# Reading a helical interface, one mutant at a time

A tyrosine sits on a helical face of our target, a DUF1640 domain-containing protein from Bacillaceae, offering both a ring to pack against and a hydroxyl for hydrogen bonds. Facing it is a 67-residue, two-helix minibinder.

Target: MSEKAHSPHTLIRVAYQHIKIKIDVLFYFAFIGEGGGERMEQEAMLKEISKALKLHSGHIHAEIQQMSSQLRAETQEVGNQLRTEMREMVGKLEEKMDKRFNQLETKVDSLRIELSETQETVDFLSSKTLQHERKIRELYRQQ

Starting binder: MSRRGSRERRRARLETASRLADEADDAFSQALRRARRGDSEGAARYFRRYFRLLERLLEELDDFESQ

Structure prediction before any mutation:
């Protein structure tokens, strides 16, 4: 079943058939053509055909512009949808990076504490080493 | 990704339709000019060209809407 009777192009097709019929009549009339009275009727008919064709051309150009505007709107909608999807992806990436940064901070803090404890141990051992060195020197003096 | 290809094909069809409309306008102008000069055979040739261009134009618009 044809829904073309309700499409925007139906009006263009109907105008096309009307103009074709008028032009066919004009050429038939021209082939049988007779005196000056026919020339006056030909000029009037040409003016009516010209008027109809200019209106038809205007309808065609308007239809193309409307379709172009609709395509532009669809393109803008896709762009907006992509921007929304990108914002969501960036947000998820930021959350993941924040989580990994917090995990890294925890590890750095643990290393910092362990380093501090190691330094305290080294300081203690250094102090003991110096005490033992002094005691060894004192023992040698009494000899 | 198929959205981009579809939009480009639809845009190309509108560009072709616009070009055909301009060519049809030119053919129509030539046909009227020859008819006013009494060159009925030349006028007939240009009116036939005009209708062929319109038929191609309507095919492009139909194809655009079917996508």
């Amino acid at each position: 079943m044809s829904e073309k009777a309700h499409s925007p192009h139906t009006l263009i097709r109907v105008a096309y058939q009307h103009i074709k019929i008028k032009i066919d009549v004009l050429f038939y009339f021209a082939f049988i053509g007779e005196g000056g009275g026919e020339r006056m009727e030909q000029e009037a008919m040409l003016k009516e055909i010209s008027k109809a064709l200019k209106l038809h051309s205007g309808h065609i150009h308007a239809e193309i512009q409307q379709m172009s505007s609709q395509l532009r709107a669809e393109t803008q909608e896709v762009g907006n949808q992509l921007r929304t999807e990108m914002r969501e992806m960036v947000g998820k990436l930021e959350e993941k990076m924040d989580k990994r940064f917090n995990q890294l901070e925890t590890k750095v803090d643990s290393l910092r504490i362990e380093l501090s404890e190691t330094q305290e141990t080294v300081d203690f051992l250094s102090s003991k080493t110096l005490q033992h060195e002094r005691k060894i020197r004192e023992l040698y003096r009494q000899q | 990704m198929s959205r981009r290809g579809s939009r480009e094909r639809r845009r190309a069809r509108l560009e072709t339709a616009s070009r055909l409309a301009d060519e049809a306008d030119d053919a129509f102008s030539q046909a009227l000019r020859r008819a006013r000069r009494g060159d009925s055979e030349g006028a007939a040739r240009y009116f036939r060209r005009y209708f062929r261009l319109l038929e191609r134009l309507l095919e492009e618009l139909d194809d655009f809407e079917s996508q």

Every structure and binding change here is computed, not measured. Mutations are always in the binder, and each mutant is built on and compared with the current lead, the best design so far.

## F51I

Binder F51, on helix 2, lies against target Y16, I19, K20 and I23. Which way, if any, does F51I move predicted binding?

Sharply downward, with no reliable bound structure. A β-branched side chain may fit poorly here, though we have no contacts to check.

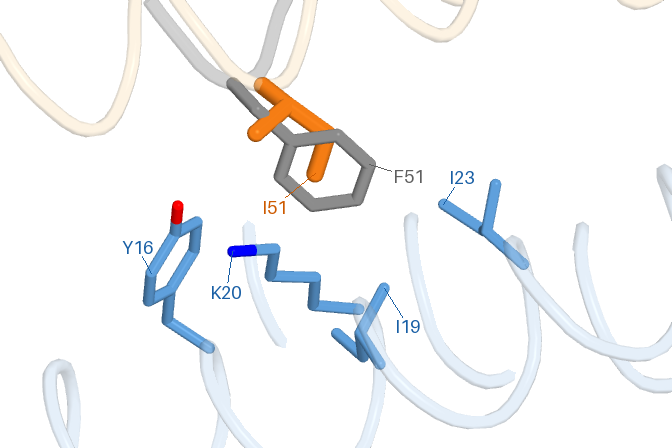
F51I beside target Y16, I19, K20 and I23, with the old side chain gray, the new one orange and target residues blue. Here and below, any dashes link polar atoms that lie close in one sampled model; the discussion ignores those that don't recur across predictions.

## S40F/L58F/L61Y

Along helix 2, S40 grazes target F27, L58 meets I12 and R13, and L61 meets H9 and M67. Is the modelled binding of S40F/L58F/L61Y tighter, looser or the same?

Much tighter, and this becomes the lead. F40 covers target F27, A30 and Q42; F58 adds Y16 and a backbone hydrogen bond with R13; Y61 adds E63 and I64. The rings plausibly bury more surface, but we cannot divide the credit.

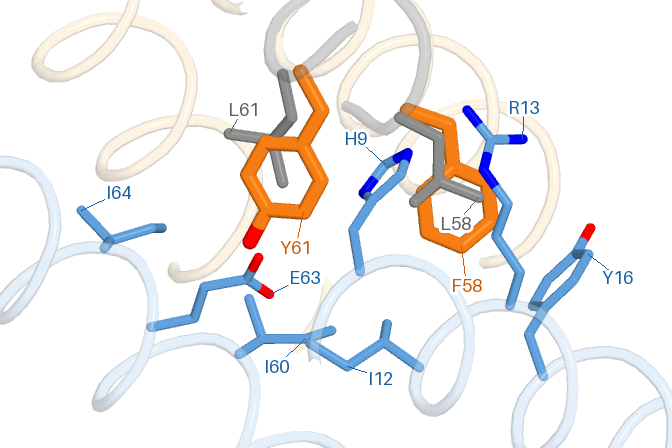
L61Y and L58F with target H9, I12, R13, Y16, E63 and I64.

## S18K

S18, on helix 1, only brushes target I64. Does S18K raise predicted binding?

It doesn't; it lowers it greatly, and the model cannot place the binder with confidence. Perhaps a long, charged side chain has no room beside that isoleucine.

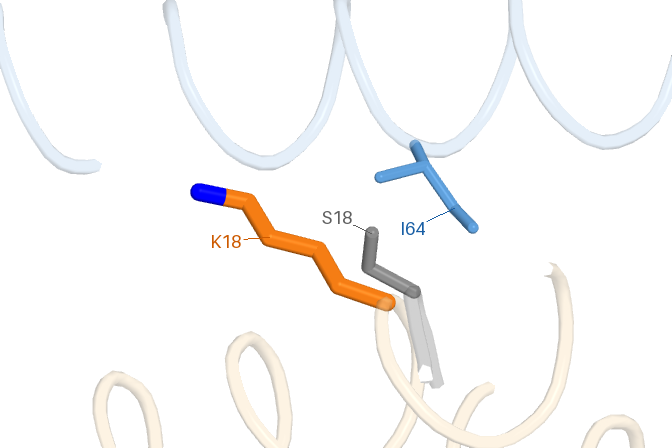
S18K beside target I64.

## A17Q/D22Q/D25R/L32V

On helix 1, A17 touches target I64, D22 skims H61, D25 hydrogen-bonds to S57 and H61, and L32 rests on S50 and L53. Is A17Q/D22Q/D25R/L32V predicted to strengthen or weaken binding?

To weaken it severely, leaving no dependable complex. Replacing D25's hydrogen-bond acceptor with a bulky cation is one suspect among four.

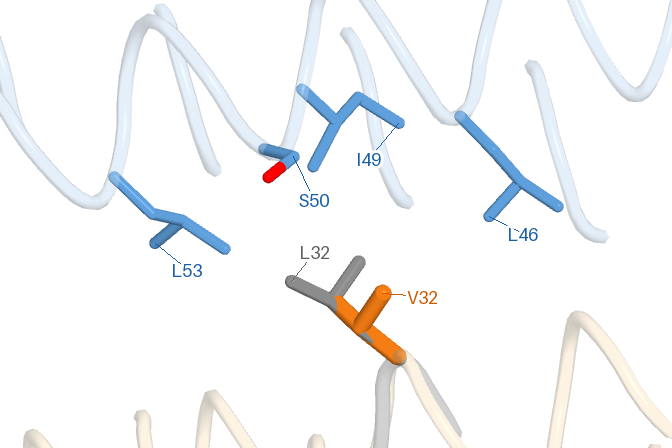
L32V, laid onto the earlier design's pose, with target L46, I49, S50 and L53.

## D22N/F28A/A44Q/F51D

D22 skims target H61, F28 contacts L53, K54 and S57, A44 touches F27, and F51 covers Y16, K20 and I23. Does D22N/F28A/A44Q/F51D sacrifice predicted strength?

No, strength improves, and we have a new lead. D51 hydrogen-bonds to target Y16 and forms a salt bridge with K20. N22 and Q44 keep their predecessors' partners, while A28 just reaches L53. Position 51 evidently need not be aromatic: polar pairing may supply what isoleucine could not, although no mutant isolates it.

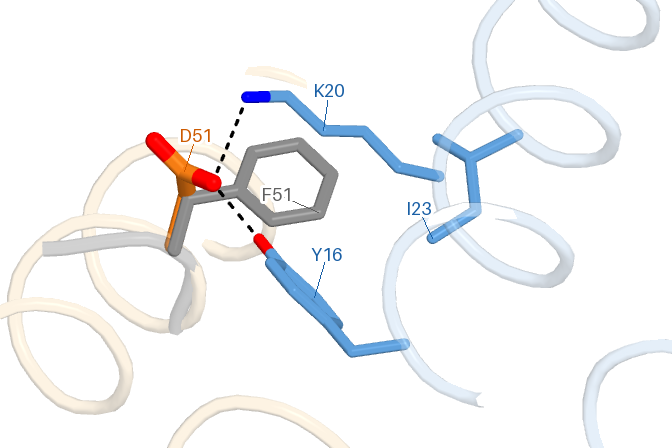
F51D with target Y16, K20 and I23.

## A21L/Q44L/F47W/F58W

A21 lies lightly against target I60, H61 and I64. Q44 touches F27, F47 touches I23 and F27, and F58 spans I12, R13 and Y16. Where does A21L/Q44L/F47W/F58W take predicted binding?

Downward. L21 gains packing and L44 keeps it, but W47 trades target F27 for K20 and L53, and W58 loses Y16. Binder D25 also loses its bond to H61. The added bulk may unsettle the fit.

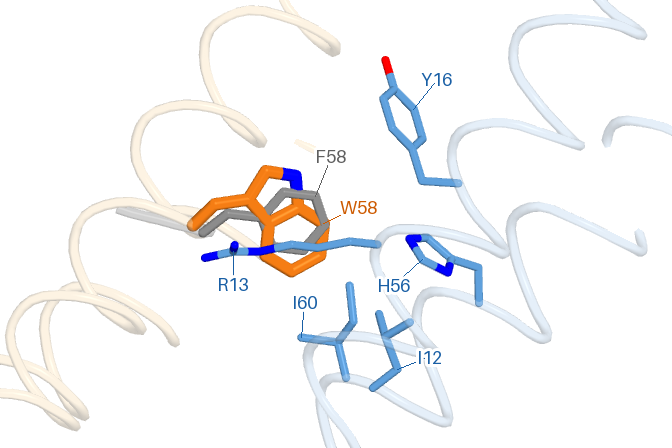
F58W with target I12, R13, Y16, H56 and I60.

## L32F

L32 rests on target S50 and L53. What is your verdict on L32F: tighter, looser or the same?

About the same, by prediction, so the lead stands. F32 also reaches target L46 and I49, yet more contact brings no clear benefit; leucine seems sufficient.

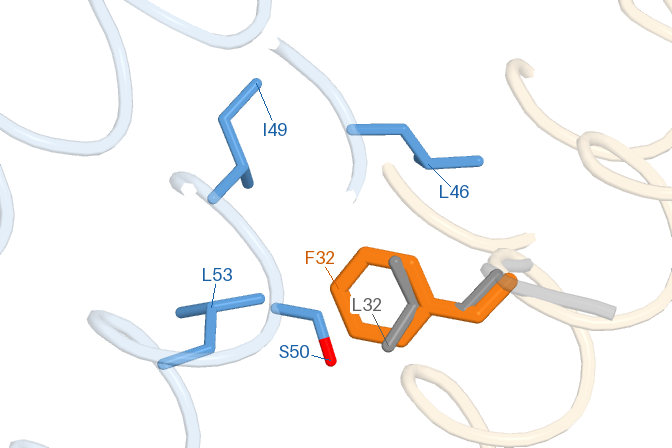
L32F with target L46, I49, S50 and L53.

## F58M

F58 packs against target I12, R13 and Y16, with a backbone hydrogen bond to R13. Does F58M raise modelled binding?

It doesn't; the prediction is flat. M58 keeps I12 and R13 but loses Y16 and the bond. A flexible hydrophobic chain apparently serves about as well as the ring.

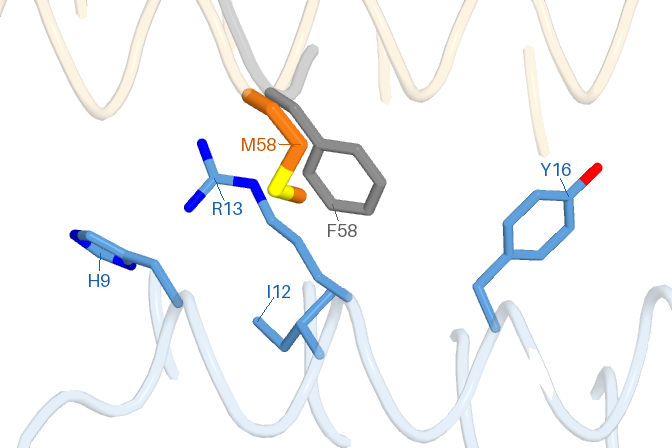
F58M with target H9, I12, R13 and Y16.

## R10K

R10, early in helix 1, lies on target L71 and forms a salt bridge with E74. Should we expect R10K to strengthen or weaken binding?

Neither; predicted binding barely moves. K10 keeps L71 without the bridge, suggesting that this charge pair contributes little.

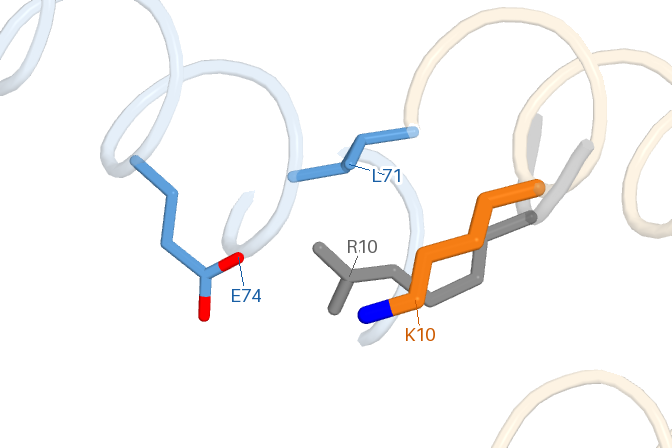
R10K with target L71 and E74.

## Q44L

Q44 sits against target F27. Does Q44L alone cost any predicted strength?

No, strength is preserved. L44 touches the same ring, so polarity seems unimportant here. The earlier decline involving Q44L probably came from its companions.

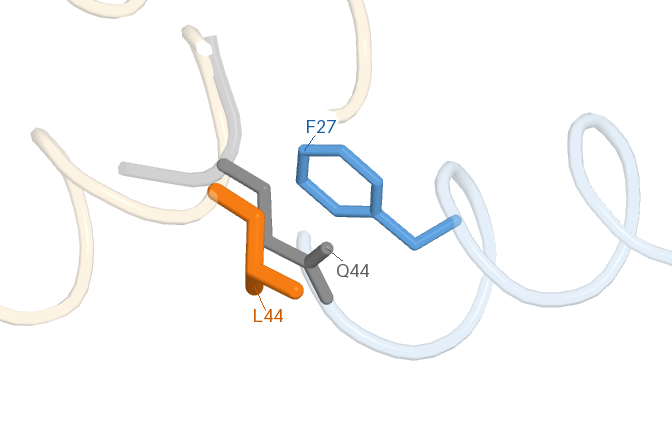
Q44L beside target F27.

## E65L

E65, near the end of helix 2, touches and hydrogen-bonds to target H9. In what direction, if any, does E65L shift computed binding?

It stays about put. L65 keeps the packing and loses the bond, while binder Y61 gains one to the backbone of target I60. The original bond looks dispensable.

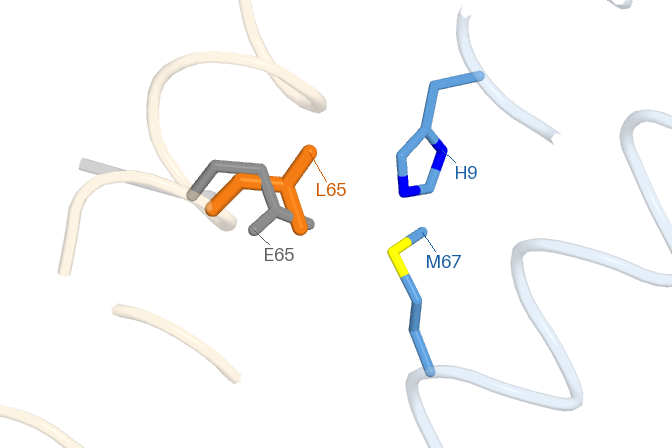
E65L with target H9 and M67.

## Y61Q

Binder Y61 contacts target H9, I64 and M67. Is Y61Q modelled as tighter, looser or the same?

Much the same. Q61 gives up I64 but hydrogen-bonds to target H9, R13 and E63. Polar contacts may compensate for the missing ring.

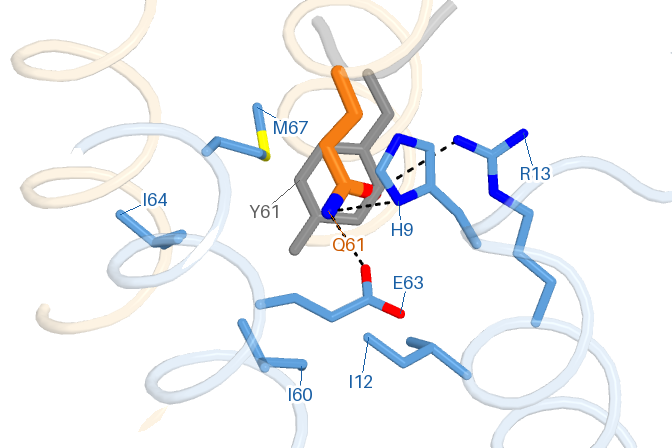
Y61Q among target H9, R13, E63, I64 and M67.

## R10Y/Y61F/E65Y

R10 meets target L71 and E74, Y61 meets H9, I64 and M67, and E65 bonds to H9. Does R10Y/Y61F/E65Y raise predicted binding?

No, it is essentially level. Y10 keeps only L71, F61 adds E63, and Y65 packs against H9 and M67 while hydrogen-bonding to E63. These positions again appear tolerant, and the lead is unchanged.

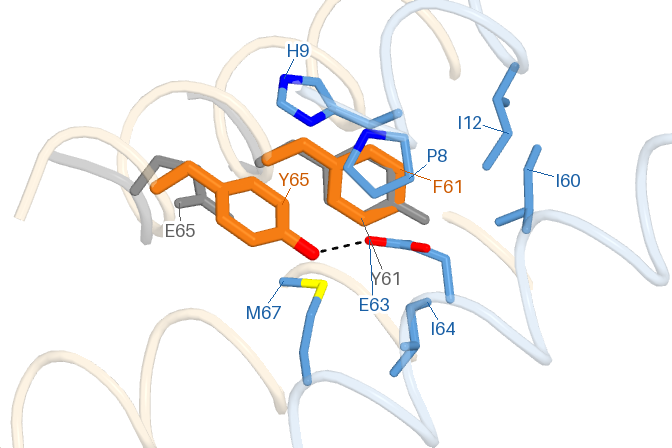
Y61F and E65Y with target H9, E63, I64 and M67.

## R10W/S18L/Q44H

R10 pairs with target E74 and touches L71, S18 brushes I64, and Q44 meets F27. Is R10W/S18L/Q44H predicted to strengthen or weaken binding?

To weaken it greatly. W10 keeps L71 but not the salt bridge, L18 grazes H61 and I64, and H44 stays on F27. These contacts hardly explain the drop. Given S18K, enlarging position 18 is a reasonable but unproven suspect.

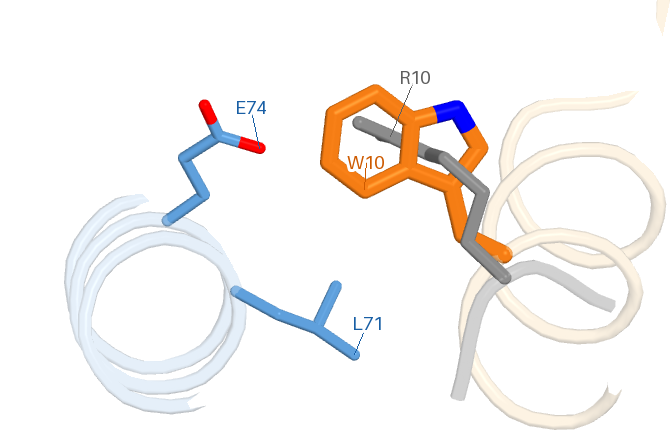
R10W with target L71 and E74.

## A28K/F47G/Y50F/D51M

A28 just reaches target L53, F47 covers I23 and F27, Y50 touches Y16 and L53, and D51 bonds to Y16 and K20. Does A28K/F47G/Y50F/D51M sacrifice predicted strength?

Yes, a great deal, and no trustworthy complex emerges. Glycine removes a ring and tends to destabilize helices, while methionine cannot make D51's salt bridge. Any of the four mutations could contribute.

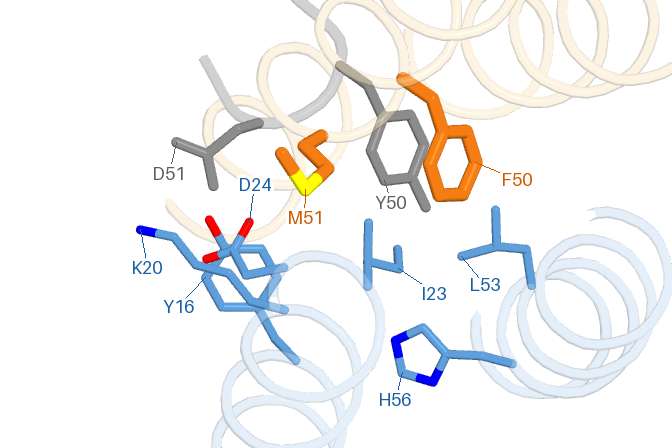
D51M and Y50F with target Y16, K20, I23, D24, L53 and H56.

## L57Y

L57, on helix 2, touches target I60. Which way, if any, does L57Y move predicted binding?

Upward, and it takes the lead. Y57 keeps I60, adds I64 and hydrogen-bonds to target E63, although a few contacts elsewhere are lost, including binder A17's with I64. Tyrosine seems suited to this spot, with its ring on two isoleucines and its hydroxyl able to meet a carboxylate.

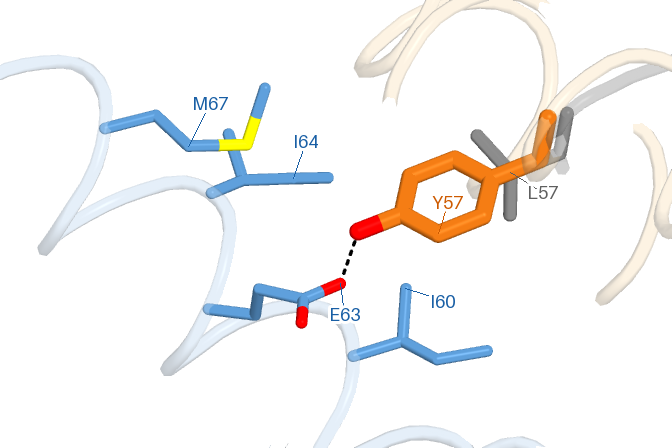
L57Y with target I60, E63, I64 and M67.

## What does this target want?

The best design carries D22N/F28A/S40F/A44Q/F51D/L57Y/F58 in place of the original residues, along with L61Y. Its modelled interface is confident, and its predicted binding is far better than at the start.

Final binder: MSRRGSRERRRARLETASRLANEADDAASQALRRARRGDFEGAQRYFRRYDRLLERYFEEYDDFESQ

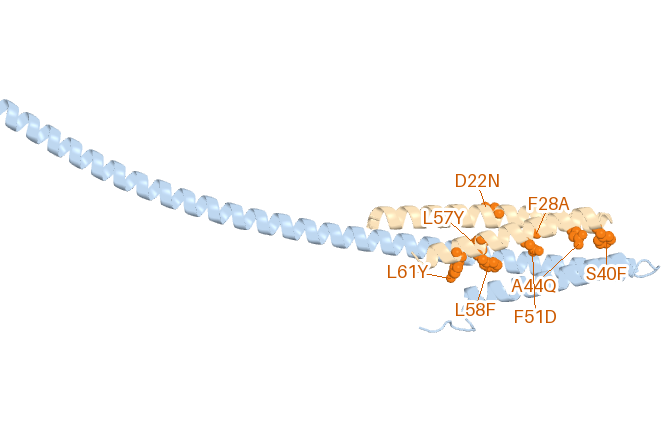
The final complex, with the target pale blue, the binder pale orange and side chains that differ from the start as orange spheres.

The predictions favor a largely hydrophobic helix 2 face with well-placed polar partners. Tyrosine at binder 57, against target I60, I64 and E63, is the one gain traced to a single mutation. Support for phenylalanines at 40 and 47 around target F27, and for aspartate at 51 beside Y16 and K20, comes from combined mutations; the final model retains D51's bond to Y16 but not its salt bridge. On helix 1, the favored designs keep D25 bonded to target S57 and H61.

Binder position 58 accepts phenylalanine or methionine against target I12 and R13, and 32 accepts leucine or phenylalanine near L53. Positions 10, 44, 61 and 65 tolerate several chemistries without predicted gain.

The predictions argue against isoleucine at 51 and lysine at 18. Less directly, they discourage other bulk at 18, arginine at 25, glycine at 47, and tryptophans at 47 and 58 together.